# Nanobody mutations against an RpiR family regulator

The target is an RpiR family transcriptional regulator from Lactobacillales.

Target sequence: MELPNITDLSEVESAIYRYIIQNDEKIALMRVRDLAEGSHTSPTSVMRFIKKMGFDSFPEFKLHYKQKQTAVHEHSPSIDSYFDLLNRKNFKNNLEAQVDYFAEAIIRSSPVIFLGLGASGSIASYASRKIANLGYNSFALSDRSYPISSRLDPKRESLLIFLSVSGNTVEMVDIATQFAGNPLVKIGVITSDPTSRLGEKADYLLDYIGNNERAHIYYDLSSQIPSVFLLELIINSVRQKNQL

Starting nanobody, numbered sequentially: QVQLVESGGGLVQAGGSLRLSCAASGRTVSRLAIGWFRQAPGKEREFVAAISSSRDDTYYADSVKGRFTISRDNAKNTVYLQMNSLKPEDTAVYYCAAAYGHRSLYYVADIYDYWGQGTQVTVSS

Predicted complex (target, then binder):
Amino acid sequence: MELPNITDLSEVESAIYRYIIQNDEKIALMRVRDLAEGSHTSPTSVMRFIKKMGFDSFPEFKLHYKQKQTAVHEHSPSIDSYFDLLNRKNFKNNLEAQVDYFAEAIIRSSPVIFLGLGASGSIASYASRKIANLGYNSFALSDRSYPISSRLDPKRESLLIFLSVSGNTVEMVDIATQFAGNPLVKIGVITSDPTSRLGEKADYLLDYIGNNERAHIYYDLSSQIPSVFLLELIINSVRQKNQL
Amino acid sequence: QVQLVESGGGLVQAGGSLRLSCAASGRTVSRLAIGWFRQAPGKEREFVAAISSSRDDTYYADSVKGRFTISRDNAKNTVYLQMNSLKPEDTAVYYCAAAYGHRSLYYVADIYDYWGQGTQVTVSS
């Protein structure tokens, strides 16, 4: 079952979620009432949230949560496991060709817009600035209400590059869907799940095997070292092609 | 992981027809871009036809346009290549390939992650 996107949570649901994240070590010991009190909500609201997540009861939620916590502890990353994130086996055999196609798309496009939420938004800003420093019309967005259409050149190819670990971030999927039918807008995607909703819409796709470290159901703590690595490869390819 | 198995190849006289099948397992074909490629002896692998993972848009090499038709049967998890009006120059090993995404690069073999074993098509004059 796919978990709800964190940005789709109501104000009450967000309060419950934040409390769970902040008290993760204690969740297995709590009753519904304890969680409701701690999150400043009602037991009814907590149960509605749990059921919305696909659990029939609070004990079932706690069992699933405890199993997830146990798996995280058993697979807690060591320093060596962080180095292993860049192991060649975590990337496709055709990586070099895919990096080249991505770089060529950047070179011929104006604008080149990087998109992401949360940590992916910060990485989007990082990547767009490095591309802009190479002389391209590039910037980053993390706000789905931005009027993207008014910034596009109707006579040139535009490139929207989505950064999403899950590939299912609702706001990013909505933007990608808006432009998927426009032949002058190409969609790039960097994700750990090529089968995701964003992956399906990609014209240029780079995917990786990540560590998939998630805490508290909704908060993705997976390392984005692979995504930054892929962006650095693309940026280097653009730089090399400029020198030729 | 996706596994692809081609079938339906064989020997046919010029002007005849064959239907190739590409059966997928591990993932539904509705979530995959599927391409057909062919390689004649001593030649490079070339694009034949593709069907996108969305909207079922179809694409054809100029050499087969109007003669070949690619289609998808989601119930059987299979993609077909109907080959009509076959010519001796259509003789090749035909490969089915699959990828996620890459809608703009359907003709580029390098973007396909999964490949079948190939099926021989021989068109006699």

All structures and binding effects described here are computed predictions, not measurements.

## H102Q and S104A

What happens when neighboring CDR3 residues change together? The binder's H102 pairs backbones with target A202 and rests against L205, while S104 hydrogen-bonds to target D203.

The design comes out behind in the prediction. No reliable pose emerges, so contacts cannot explain why.

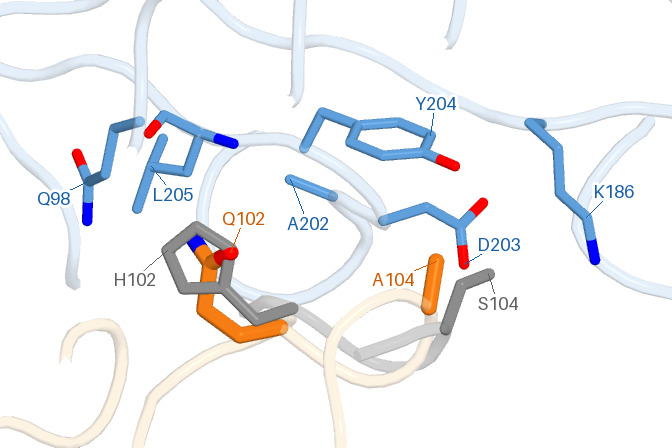
H102Q and S104A near target A202, D203 and L205, with old side chains gray, new ones orange and target residues blue. Each close-up shows one of several predicted models, with close polar atoms joined by dashes; the discussion ignores those that don't recur across predictions.

## H102G and V108K

What if glycine replaces that histidine, and lysine replaces V108, which lies against target Y101?

This pair comes out ahead in the prediction and becomes the template for further mutations. G102 keeps the backbone bond, which needs no side chain, and K108 still touches target Y101. The binder's D110 gains packing and a hydrogen bond with that tyrosine, a possible source of the improvement.

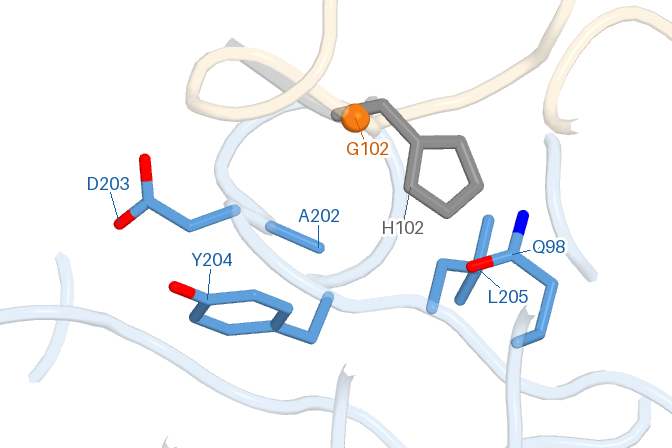
H102G near target A202 and L205.

## R31Y and Y100P

Can tyrosine and proline serve here? In CDR1, R31 bonds to the target's T195 backbone and forms a salt bridge with E200. The binder's Y100 covers target P194 and T195.

The prediction puts this design far behind. Y31 merely leans on E200, and P100 touches P194 and L205. Losing the charge pair and the aromatic cover may both matter.

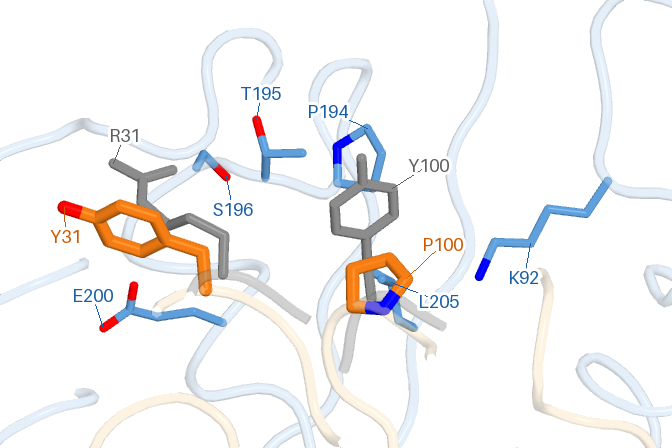
R31Y and Y100P near target P194, T195 and E200.

## G102Q, S104A and D110E

How do these combine? G102 holds the target's A202 backbone and S104 bonds to D203. The binder's D110 bonds to target N94 and Y101 and touches A97.

They come out behind in the prediction. Q102 adds hydrogen bonds to target Q98 and the L205 backbone, A104 pairs backbones with D203, and E110 keeps the aspartate's bonds. The binder's I111 loses its backbone bond to N94, but the contacts give no clear explanation.

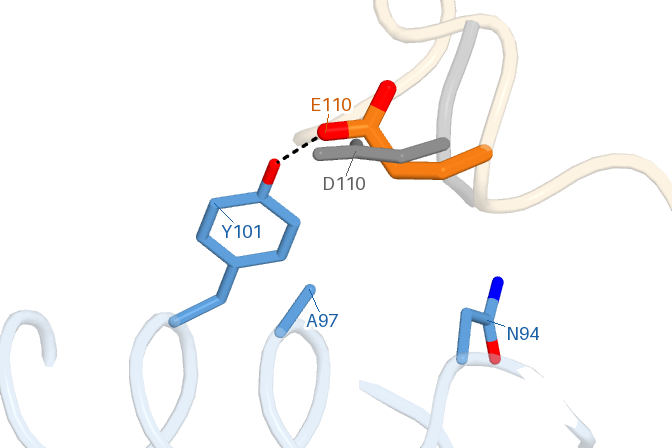
D110E near target N94, A97 and Y101.

## Y100F, R103D and L105I

What does a charge reversal do alongside milder swaps? R103 forms a salt bridge with target D203 and bonds to nearby backbone. Y100 covers target P194 and T195, and L105 nestles against Y101 and Y204.

The design lands far behind in the prediction, without a dependable pose. Repulsion between the new aspartate and target D203 is a plausible cause, though it is not isolated.

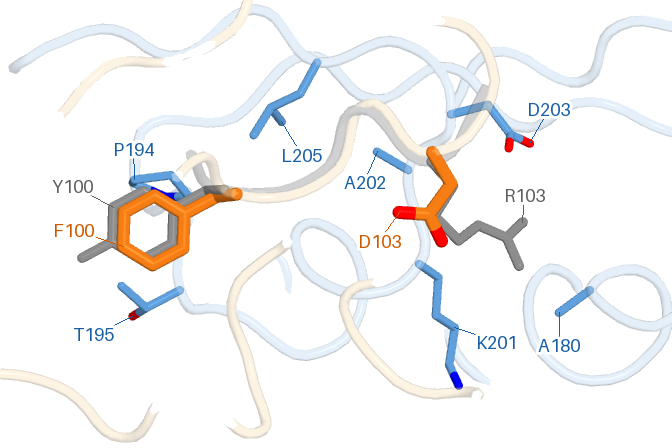
R103D and Y100F near target P194, T195 and D203.

## R27T, G101N and I111T

Would small polar residues suit these sites? R27 touches target T195, and the binder's G101 grazes G199, A202 and L205. I111 sits against target Q98 and Y101 and bonds to N94 through its backbone.

Far behind is the predicted result, with the pose unresolved. Asparagine may crowd the glycine's space, and threonine offers less hydrophobic surface than isoleucine.

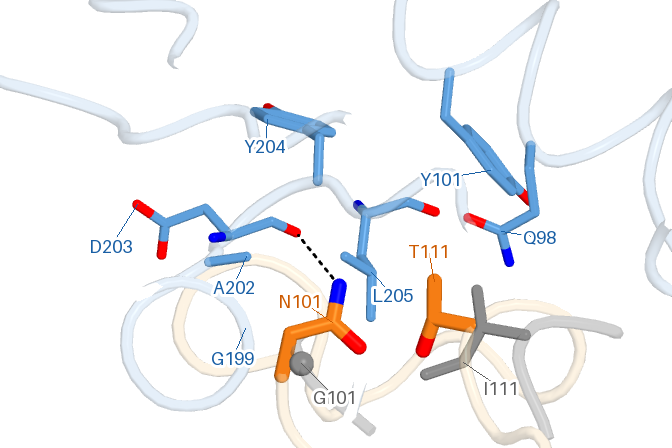
G101N and I111T near target Q98, Y101, G199 and A202.

## S104K and D113G

What about a more positive CDR3? S104 bonds to target D203, and D113 forms a salt bridge with target K92.

This design also falls far behind in the prediction and has no trustworthy pose. Glycine cannot make the salt bridge, and lysine may sit poorly near target K186.

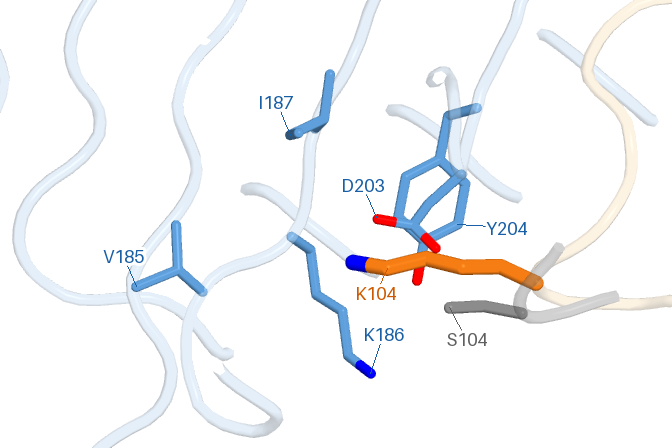
S104K, laid onto the template's pose, near target K186 and D203.

## A33L, G102Q and D110E

How do G102Q and D110E fare with A33L as their companion? A33 has no lasting target contact, G102 holds the target's A202 backbone, and D110 bonds to N94 and Y101.

The design comes out ahead in the prediction and is the new template. Q102 again reaches target Q98 and L205, E110 retains the bonds, and S104 gains backbone pairing with D203. R103 and I111 lose bonds to target K201 and N94, respectively. L33 makes no steady contact, so the difference from the earlier combination could reflect an indirect effect of leucine, the retained serine, or both.

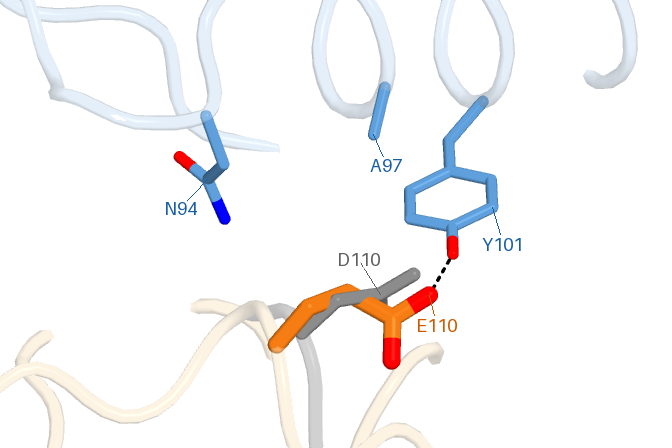
D110E beside target N94, A97 and Y101.

## R55T, K108L and D113Y

Can neutral residues replace these charges? R55 in CDR2 bonds to the target's A180 backbone, K108 lies on Y101, and D113 pairs with K92.

In the prediction, the design trails far behind. T55 loses steady contact, L108 stays on target Y101, and I111 slips off it. Y113 touches K92 and bonds to target D207, which apparently cannot offset the lost salt bridge and other contacts.

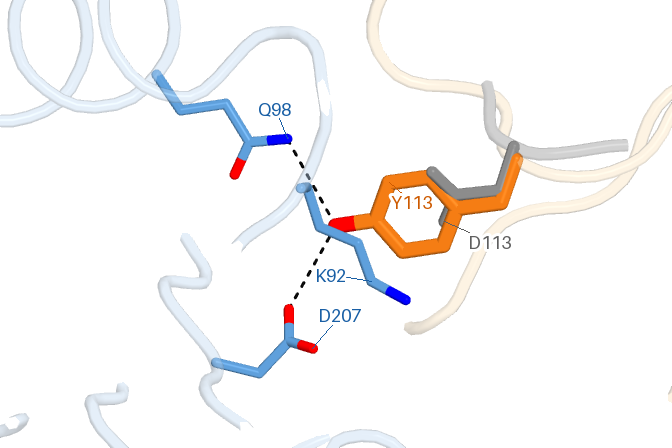
D113Y near target K92 and D207.

## S104E and K108Y

Is there room for an acid and a ring? S104 bonds to target D203 and touches Y204, while K108 rests on Y101.

The pair comes out behind in the prediction. Y108 keeps its predecessor's contact. The new glutamate forms a salt bridge with target K186 but sits close to D203, where repulsion may outweigh the gain.

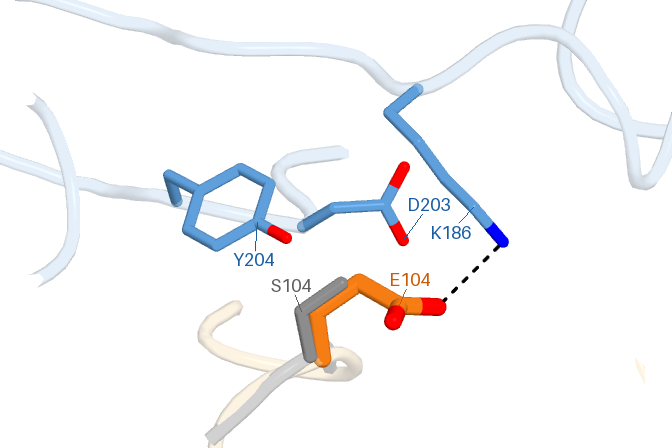
S104E near target K186 and D203, with the old binder laid onto the new pose.

## R55M, S104F and I111S

What if hydrophobic surface is redistributed? R55 bonds to the target's A180 backbone, S104 fits against D203 and Y204, and I111 contacts Y101.

The prediction leaves this design far behind, with no settled pose. Phenylalanine may be too bulky, while serine gives up isoleucine's packing surface.

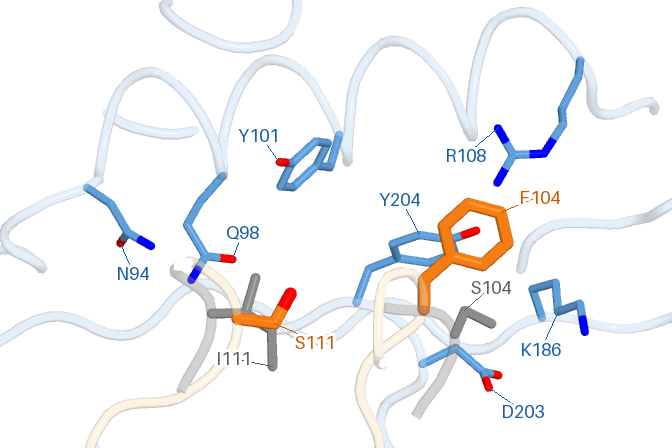
S104F and I111S, laid onto the template's pose, near target Y101, D203 and Y204.

## S104Q, K108R and E110P

How do glutamine, arginine and proline compare? S104 bonds to target D203, K108 touches Y101, and E110 bonds to N94 and Y101.

They come out far behind in the prediction. The binder's R108 gains a salt bridge with target E104, but Q104 loses the D203 bonds and P110 loses contact with Y101. Those losses probably dominate.

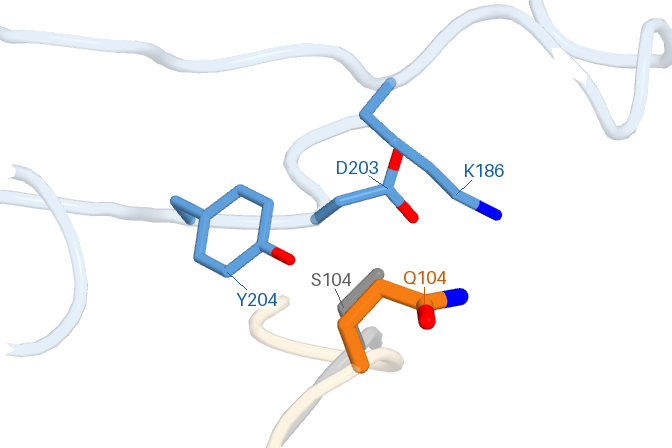
S104Q near target K186, D203 and Y204.

## S104E, L105I and I111N

Does glutamate behave differently with other partners? S104 bonds to target D203, L105 contacts Y101 and Y204, and I111 also meets Y101.

Again the design is far behind in the prediction, and its pose is uncertain. Poorer packing on the tyrosines may compound repulsion from D203.

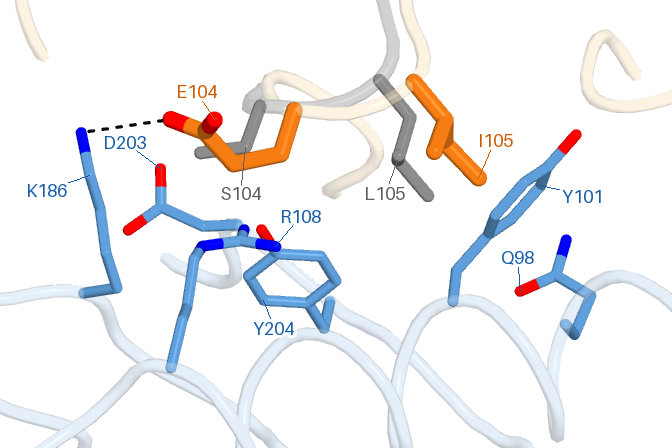
S104E and L105I near target Y101, D203 and Y204.

## R103Y, K108I and I111S

What follows from neutralizing these CDR3 bases and shrinking I111? R103 pairs with target D203, while K108 and I111 both touch target Y101.

The design comes out far behind in the prediction, lacking a credible pose. Tyrosine cannot supply the salt bridge, although I111S could also be responsible.

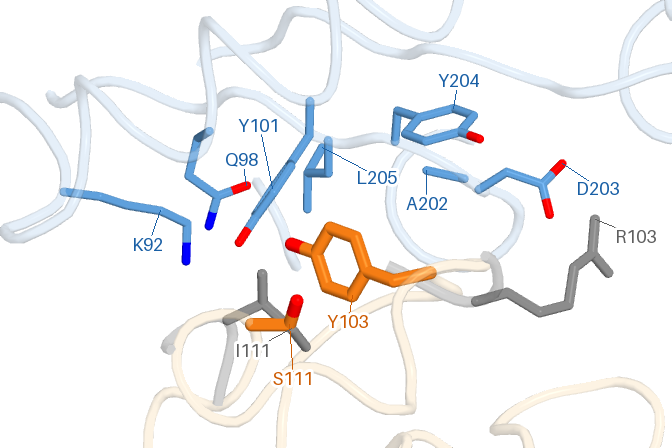
R103Y and I111S, laid onto the template's pose, near target Y101 and D203.

## D56G, A99T and S104A

What does alanine at 104 do in this setting? S104 bonds to target D203 through side chain and backbone, whereas D56 and A99 have no persistent target contact.

This design comes out ahead in the prediction and takes over as the template. A104 keeps the backbone bond and the packing on D203 and Y204, suggesting that the hydroxyl is dispensable here. G56 makes no steady contact and T99 only brushes target K92, so the contacts leave the gain unexplained.

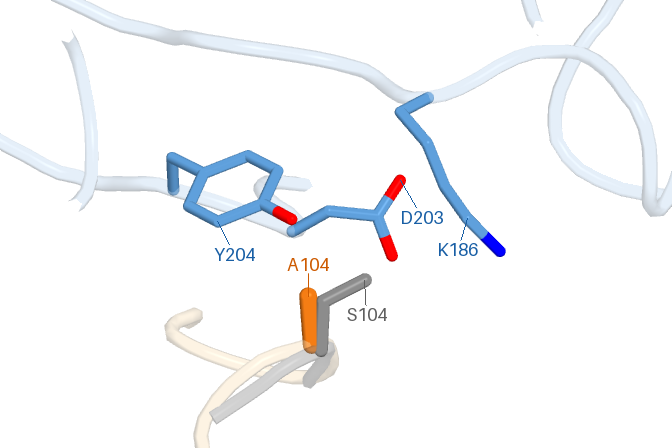
S104A near target K186, D203 and Y204.

## R55L, T99Y and Q102V

Would more hydrophobic side chains fit? R55 touches target G181, T99 grazes K92, and Q102 bonds to Q98 and the backbones of A202 and L205.

The prediction places the design far behind, with no convincing pose. Valine cannot make glutamine's side-chain bonds, and tyrosine may crowd the loop.

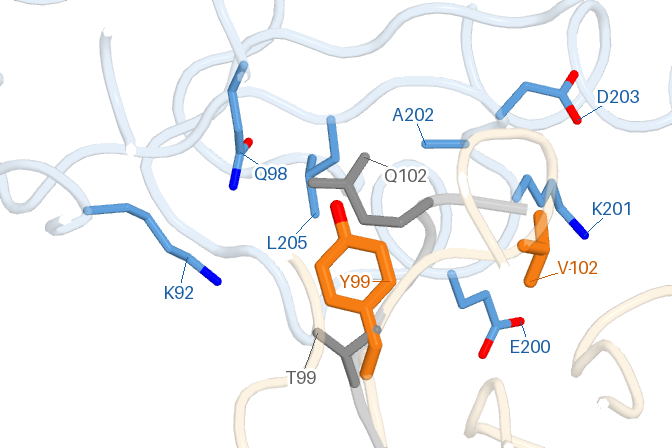
Q102V and T99Y, laid onto the template's pose, near target K92, Q98 and L205.

## What the predictions favor

The best design carries A33L, D56G, A99T, H102Q, S104A, V108K and D110E. It comes out far ahead of the start in the prediction, with a confidently modelled interface.

Final sequence: QVQLVESGGGLVQAGGSLRLSCAASGRTVSRLLIGWFRQAPGKEREFVAAISSSRGDTYYADSVKGRFTISRDNAKNTVYLQMNSLKPEDTAVYYCAATYGQRALYYKAEIYDYWGQGTQVTVSS

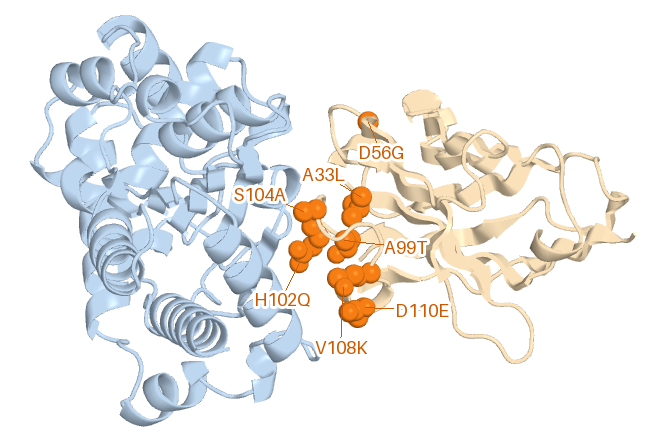
The final complex, with the target pale blue, the binder pale orange and mutated side chains as orange spheres.

The predictions favor a CDR3 whose residues 102 to 104 pair with the target's A202 and D203 backbone. Glutamine at 102 adds side-chain bonds, although glycine is tolerated. Position 104 suits serine or alanine, and every design with something larger there falls behind.

Around the target's Y101, the favored binder offers hydrophobic L105, the long side chain of K108 and an acid at 110. Its Y100 covers target P194 and T195. Complementary charges complete the interface: binder R31 with target E200, R103 with D203, and D113 with K92.

The predictions discourage removing those charges, placing an acid beside target D203, making I111 polar or replacing R55. Because the mutations come in groups, each of these preferences remains an inference.